The starting design was a nanobody that sat against a strand and a helix of its target, the GTP-binding protein Era from Alphaproteobacteria. All structures and binding effects here were computed, not measured, and may be mistaken.

Target sequence: MSRIASEFWVKAYLKTLLLRGISAFVTSRGDDQAGAILIKLVPLDGTSTLYQKGLDLDTGAPTWTVFAQGDESEVDAMIARQRSFDPDLWVLEVENPLNDAHLIDP

Starting binder: EVQLVESGGGLVQAGGSLRLSCAASGFTVSLNIMDWYRQAPGKQRVVVASIKSSGELSYSNSVKGRFTISRDNAKNTVYLQMNSLKPEDTAVYYCAAWVFDSGGNVKVYWGQGTQVTVSS

Computed backbone of the complex, before any changes:
């Protein structure tokens, strides 16, 4: 099954957040077609959670997994590390005090 | 207490080799992400090699094929074998650990750095 372009997925996701009144934006633009996507959730309490795409080991389906979490400065350092290895990487920031990124199917 | 102690730096001619070591204490290297970074004069510190708990390896394009990261779990030590060294590899090399606690929180720890100087 063809996967959708990364840029299209990003635009769709950001629109779902906009409709919920959730502030979100692209902090680093990746490759439009196949760039990997990191999602940084910021509940505005000094912490952050970083999501990346993985596979559900039971079903094999794509799923979001927590890659790193903790103090926002530590999560930001991890993002910079990931970008050093992958210049095609998308990074999205989602600011929600309720600590919910409202992730949609990757 | 987490500690990372690098060793093995020095002066070497272009085309030569060096092996850096990073002895770790206070955590288990095989359960965490271990990186080598370098910082050239006037530049930002950048990651050049990584080994994950799974054993997965990653390299920056500038060192791929010339540098090899490895670990010895019995000694709780990480290595960077640097071959075919070039003057542009001149930098302070840092060992870094991304240590995850049982709740999934991450914290990065740094060694003191070891100087590598490659003469032409």
């Amino acid at each position: 099954m063809s996967r959708i372009a990364s840029e299209f997925w990003v635009k769709a996701y950001l629109k779902t957040l906009l409709l919920r009144g959730i502030s979100a934006f692209v902090t680093s633009r990746g490759d439009d077609q196949a760039g990997a996507i990191l999602i940084k959730l910021v509940p505005l309490d000094g912490t952050s959670t970083l999501y990346q795409k993985g596979l559900d080991l039971d079903t094999g389906a794509p799923t979001w997994t927590v890659f790193a979490q903790g103090d926002e400065s530590e999560v930001d350092a991890m993002i910079a590390r990931q970008r050093s290895f992958d210049p095609d990487l998308w990074v999205l920031e989602v600011e929600n005090p309720l600590n919910d990124a409202h992730l949609i199917d990757p | 207490e987490v500690q990372l102690v690098e060793s093995g730096g020095g002066l070497v001619q272009a085309g030569g080799s060096l092996r850096l070591s990073c002895a770790a204490s206070g955590f288990t290297v095989s359960l965490n992400i271990m990186d080598w970074y370098r910082q050239a004069p006037g530049k930002q510190r950048v990651v050049v090699a990584s080994i994950k708990s799974s054993g997965e390896l990653s390299y920056s394009n500038s060192v791929k094929g010339r540098f090899t990261i490895s670990r010895d779990n019995a000694k709780n030590t990480v290595y960077l074998q640097m071959n075919s060294l070039k003057p542009e590899d001149t930098a302070v090399y840092y060992c870094a650990a991304w240590v995850f606690d049982s709740g999934g929180n991450v914290k990065v720890y740094w060694g003191q750095g070891t100087q590598v100087t490659v003469s032409s």

Residues are numbered sequentially along each chain, not by an antibody scheme. On the target helix, Arg81 formed a salt bridge with binder Asp35 and a hydrogen bond with binder Ser50. The binder's Trp98 lay across target Ala77, Met78 and Arg81, while its Val47, Ser50 and Ser58 met target Phe85. CDR3 also reached the target strand at Ala68 and Gln69, and its Lys107 paired with target Glu74. Each mutant was built on and compared with the incumbent, the best design so far.

The binder was first modified through isoleucine in place of Phe100, and its predicted affinity fell. The CDR3 ring had rested on target Ala68, whereas the smaller, branched isoleucine found no steady partner. Nearby, a backbone hydrogen bond to target Gln69 shifted from binder Gly103 to Gly104.

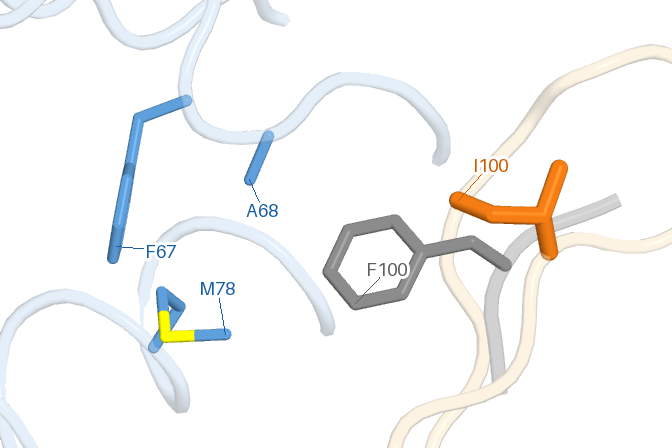
Isoleucine (orange) in place of Phe100 (gray) is shown with target Phe67, Ala68 and Met78 (blue). Only one of the repeated predictions is pictured each time, with dashes for its possible hydrogen bonds; the description keeps to bonds found in a majority of the models.

Glutamine in place of Asp35 had as its predicted consequence a large loss in complex formation. This CDR1 aspartate had paired with the positive charge of target Arg81, and neutral glutamine cannot form a salt bridge. That probably mattered, though the mutant could not be placed reliably.

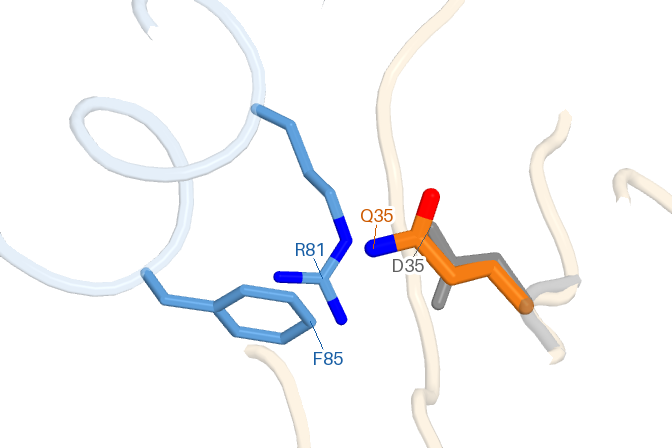
Glutamine in place of Asp35 is overlaid on the earlier pose, beside target Arg81 and Phe85.

The computed effect of glutamate in place of Trp98 was strongly detrimental. No dependable binding arrangement emerged. The edit removed a broad CDR3 ring from target Ala77, Met78 and Arg81, and a carboxylate presumably suited that largely nonpolar surface poorly.

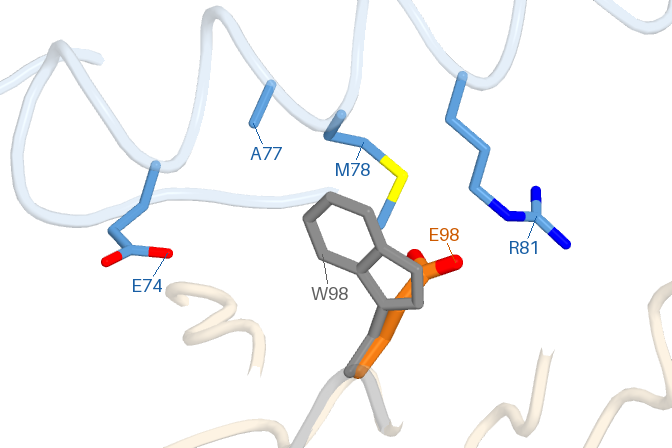
Glutamate in place of Trp98 is overlaid on the earlier pose, against target Ala77, Met78 and Arg81.

With glutamate in place of Ser50 and leucine in place of Ser58, the binder was predicted to be far inferior. Both CDR2 serines had touched target Phe85, so larger residues may have crowded it. The mutant's placement was uncertain, and neither edit could be blamed alone.

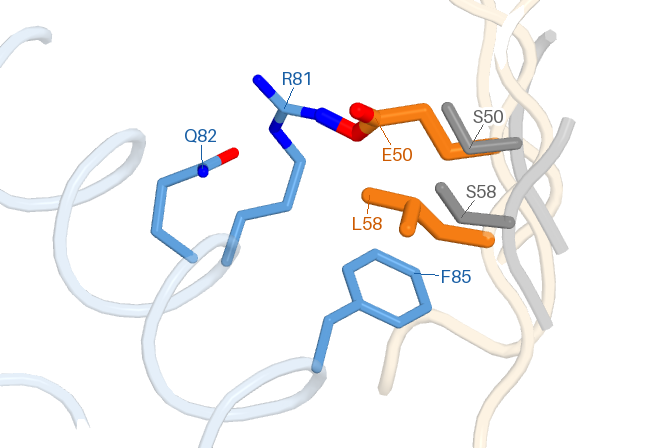
Glutamate and leucine in place of Ser50 and Ser58 appear with target Arg81, Gln82 and Phe85.

Modified through phenylalanine in place of Trp98, the binder lost predicted affinity. The new ring still lay on target Ala77, Met78 and Arg81, but being smaller, it probably covered them less fully.

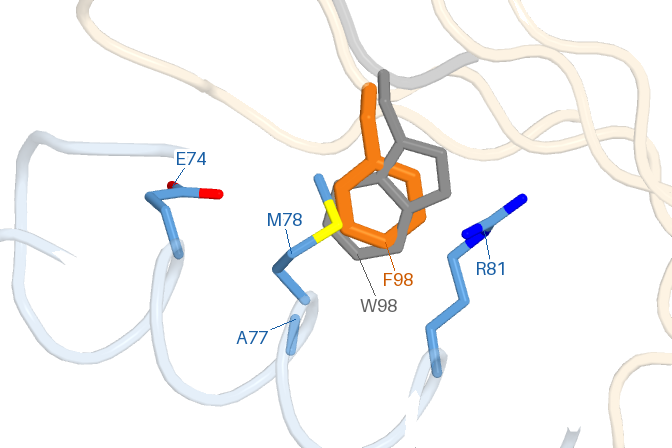
Phenylalanine in place of Trp98 is shown against target Ala77, Met78 and Arg81.

For histidine in place of Val106, the modelled consequence was a large loss of binding. This CDR3 valine had shared a backbone hydrogen bond with target Gln69. The mutant found no convincing fit, perhaps because a bulkier, more polar side chain disturbed that close approach.

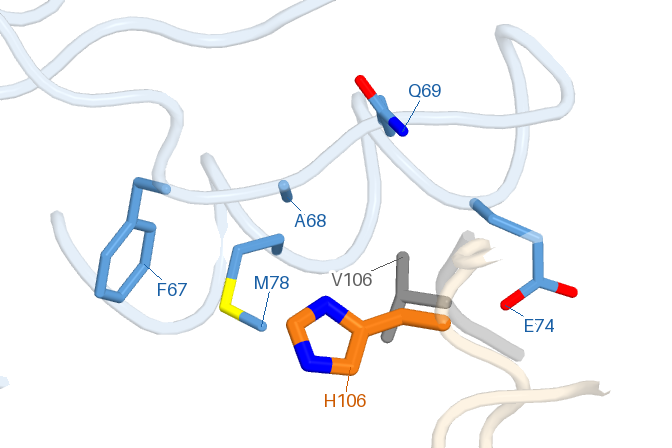
Histidine in place of Val106 appears near target Ala68, Gln69 and Glu74.

The predicted effect of tyrosine in place of Ser50 was strongly detrimental. Serine had hydrogen-bonded to target Arg81 while touching Phe85. A phenol ring may have been too large for that space, although the mutant's position remained unresolved.

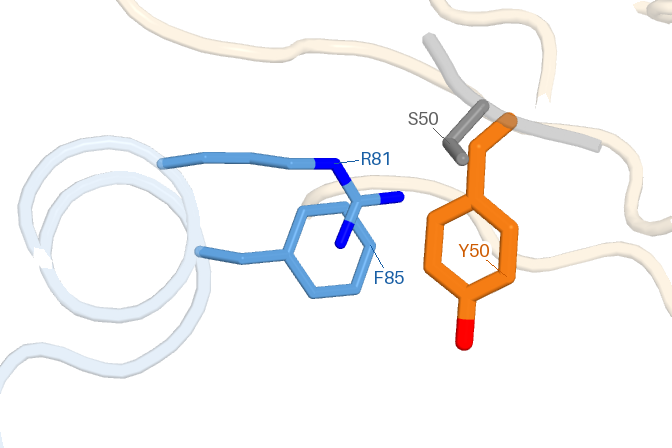
Tyrosine in place of Ser50 is shown beside target Arg81 and Phe85.

With alanine installed in place of Ser58, the binder was predicted to be superior, and it became the incumbent. Both side chains rested on target Phe85. Removing the hydroxyl plausibly gave that ring a more suitable, nonpolar neighbor without adding bulk.

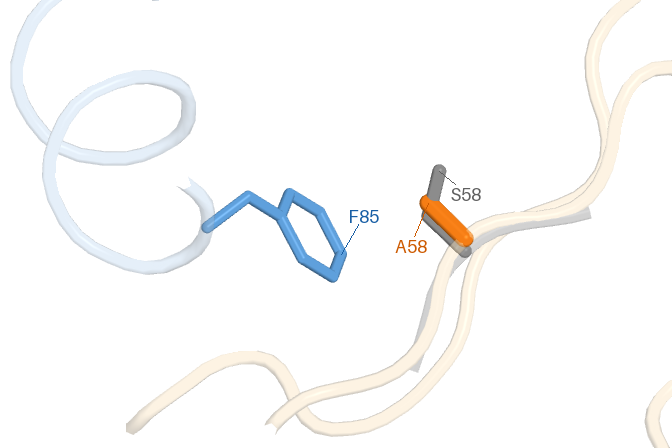
Alanine in place of Ser58 appears beside target Phe85.

The binder was next modified through leucine in place of Ile33 and methionine in place of Tyr59, and its predicted affinity held about steady. In CDR1, leucine settled against target Arg81, which isoleucine had only grazed, while position 59 in CDR2 still just brushed target Phe85. Binder Phe100 lost contact with target Ala68, possibly offsetting any gain. Neither edit was kept.

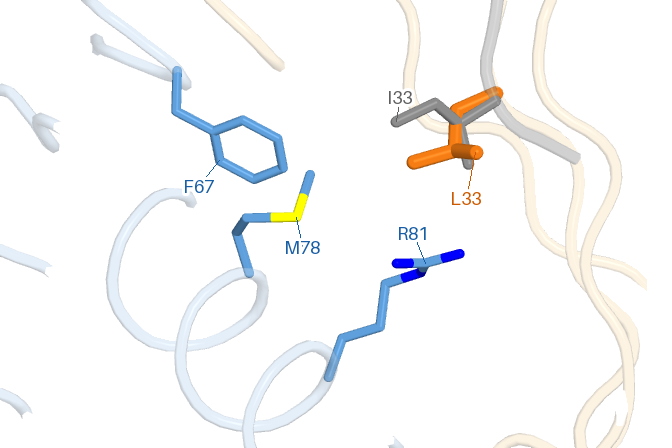
Leucine in place of Ile33 is shown with target Phe67, Met78 and Arg81.

Isoleucine in place of Val29, with asparagine in place of Gly103, brought a predicted gain in complex formation, and both were carried forward. Position 29 in CDR1 had no steady target contact before or after, and position 103 in CDR3 kept its backbone hydrogen bond to target Gln69. The contacts neither explained the gain nor singled out an edit.

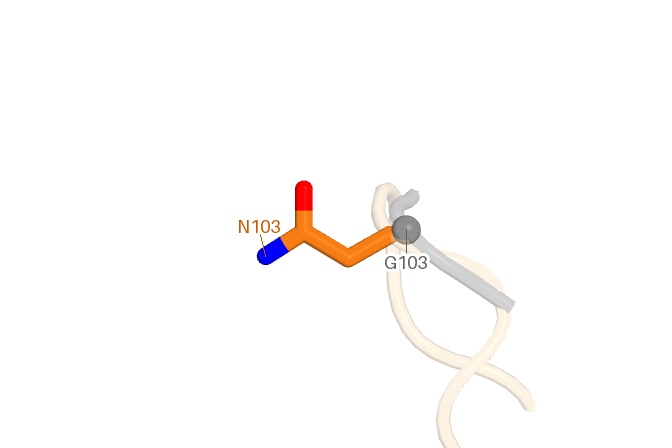
Asparagine in place of Gly103 is shown, with no target residue near enough to draw.

The computed effect of tyrosine in place of Lys52 and methionine in place of Trp98 was strongly detrimental. The CDR2 lysine had only skimmed target Phe67, whereas tyrosine leaned on target Arg81 and hydrogen-bonded to it. Methionine, however, retained only Met78 of tryptophan's target partners. That lost coverage was a plausible cause, though the edits were not separated.

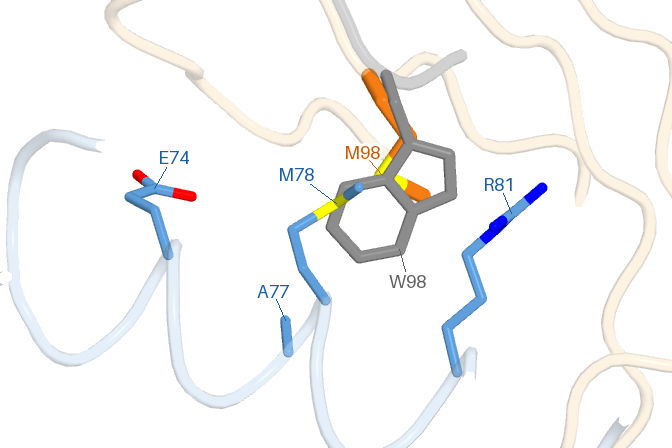
Methionine in place of Trp98 appears with target Ala77, Met78 and Arg81.

With phenylalanine in place of Ser50 and aspartate in place of Gly104, the binder was modelled as far inferior. The ring met target Arg81 and Phe85 but lacked serine's hydrogen bond, and binder Ala58 no longer rested on target Phe85. Aspartate preserved CDR3's backbone bond to target Gln69, and its share of the loss was unknown.

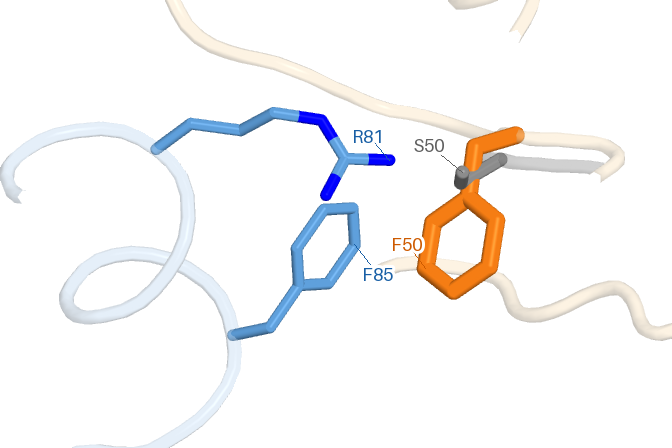
Phenylalanine in place of Ser50 is shown beside target Arg81 and Phe85.

When the binder was modified through tryptophan in place of Ser50, its predicted affinity fell sharply. This ring also lay against target Arg81 and Phe85 without the hydrogen bond. Together, the mutants at this position suggested a need for a small polar side chain.

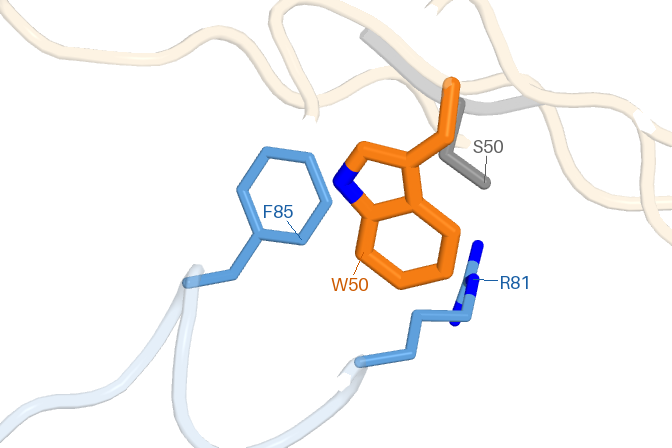
Tryptophan in place of Ser50 appears beside target Arg81 and Phe85.

For aspartate in place of Tyr59, the expected consequence was a loss of binding. Both residues made only glancing contact with target Phe85, so the interface offered no clear explanation.

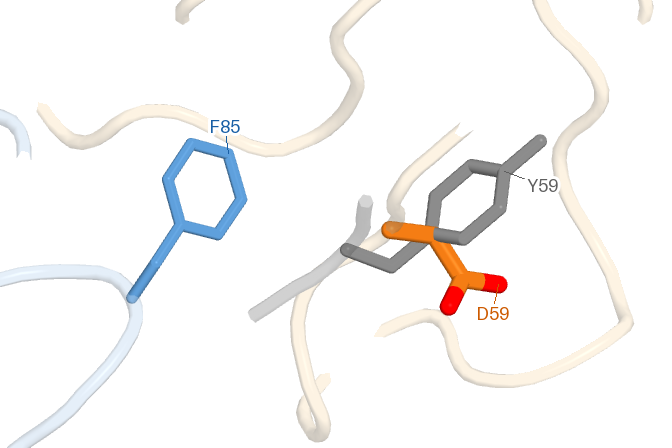
Aspartate in place of Tyr59 is shown near target Phe85.

The predicted effect of valine in place of Phe100 was roughly neutral, and the incumbent stayed. Like isoleucine earlier, valine gave up target Ala68, while the binder's framework Val47 gained contact with target Arg81. The incumbent had changed in between, but the contacts did not reveal why these similar edits fared differently.

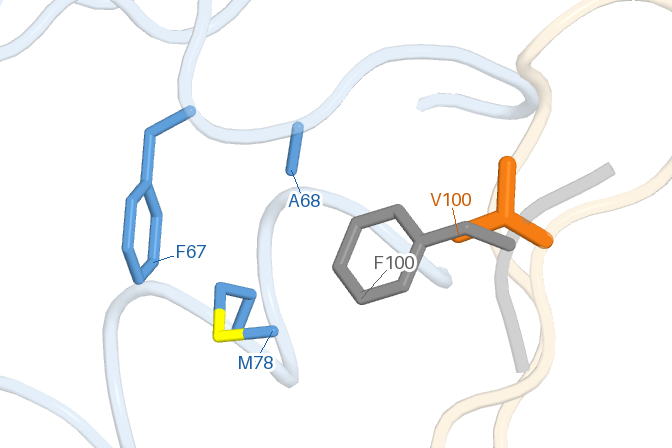
Valine in place of Phe100 appears with target Phe67, Ala68 and Met78.

With leucine installed in place of Gly104, the binder was computed to be superior and became the incumbent. The backbone hydrogen bond with target Gln69 survived, and the new side chain reached target Val66. This added hydrophobic contact, which glycine could not supply, probably accounted for the gain.

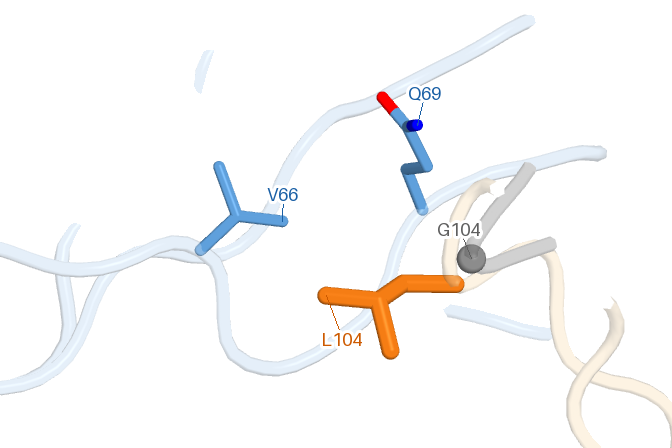
Leucine in place of Gly104 is shown with target Val66 and Gln69.

This incumbent was modified through phenylalanine in place of Trp98, and its predicted affinity fell steeply. Phenylalanine again touched target Ala77, Met78 and Arg81, and binder Phe100 now also met target Met78. Keeping the same partners apparently did not make up for a smaller ring.

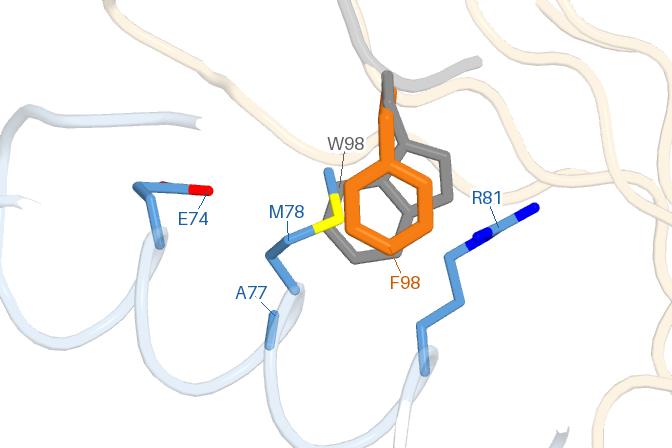
Phenylalanine in place of Trp98 appears against target Ala77, Met78 and Arg81.

Glutamine in place of Val106 brought a large predicted loss in complex formation. In the incumbent, valine nestled against target Ala68 and Glu74 while its backbone bonded to Gln69. As with histidine, no reliable arrangement emerged, suggesting that this spot suited a compact nonpolar residue.

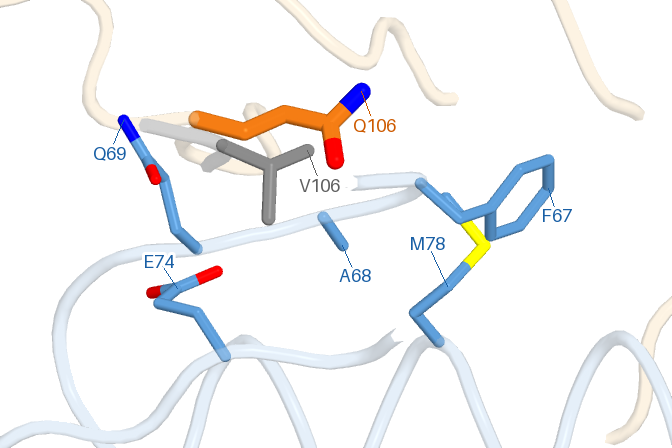
Glutamine in place of Val106 is shown near target Ala68, Gln69 and Glu74.

The modelled effect of glycine in place of Asp35 and isoleucine in place of Val108 was strongly detrimental. Glycine removed the charge paired with target Arg81, whereas isoleucine could in principle have kept the CDR3 backbone bond to target Glu74. The lost salt bridge was thus the likelier cause, but the edits came together and the mutant's placement was uncertain.

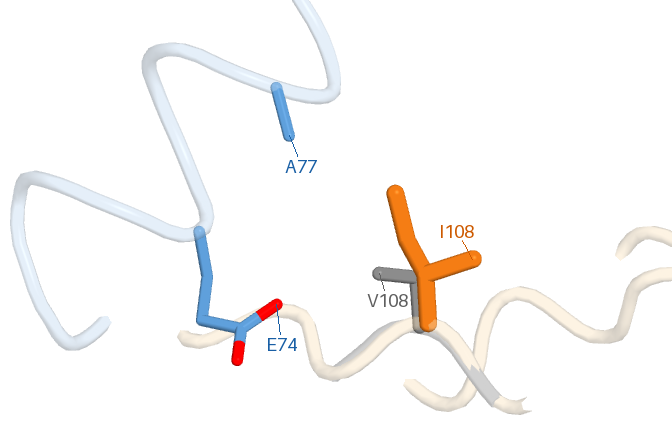
Isoleucine in place of Val108 is overlaid on the earlier pose, beside target Glu74 and Ala77.

The best design overall carried isoleucine in place of Val29, alanine in place of Ser58, asparagine in place of Gly103 and leucine in place of Gly104. It was predicted to bind far better than the start, with a confidently modelled interface.

Final binder: EVQLVESGGGLVQAGGSLRLSCAASGFTISLNIMDWYRQAPGKQRVVVASIKSSGELAYSNSVKGRFTISRDNAKNTVYLQMNSLKPEDTAVYYCAAWVFDSNLNVKVYWGQGTQVTVSS

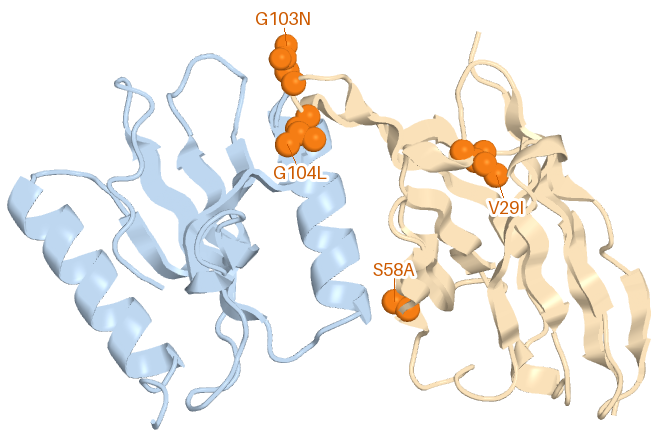
The final complex shows the target in pale blue, the binder in pale orange and the changed side chains as orange spheres.

The predictions favored a binder that surrounded target Arg81 with a negative charge at position 35, a small hydrogen-bonding serine at 50 and a full tryptophan ring at 98, which also covered target Ala77 and Met78. They preferred a small nonpolar residue at binder position 58, against target Phe85. Along the strand, they favored backbone hydrogen bonds to target Gln69, a compact valine at binder position 106 and a hydrophobic leucine at 104 reaching target Val66. The changes to avoid were removing the binder's charge at 35, adding bulk at 50, shrinking or removing the ring at 98, introducing aspartate at 59 and putting larger polar residues at 106.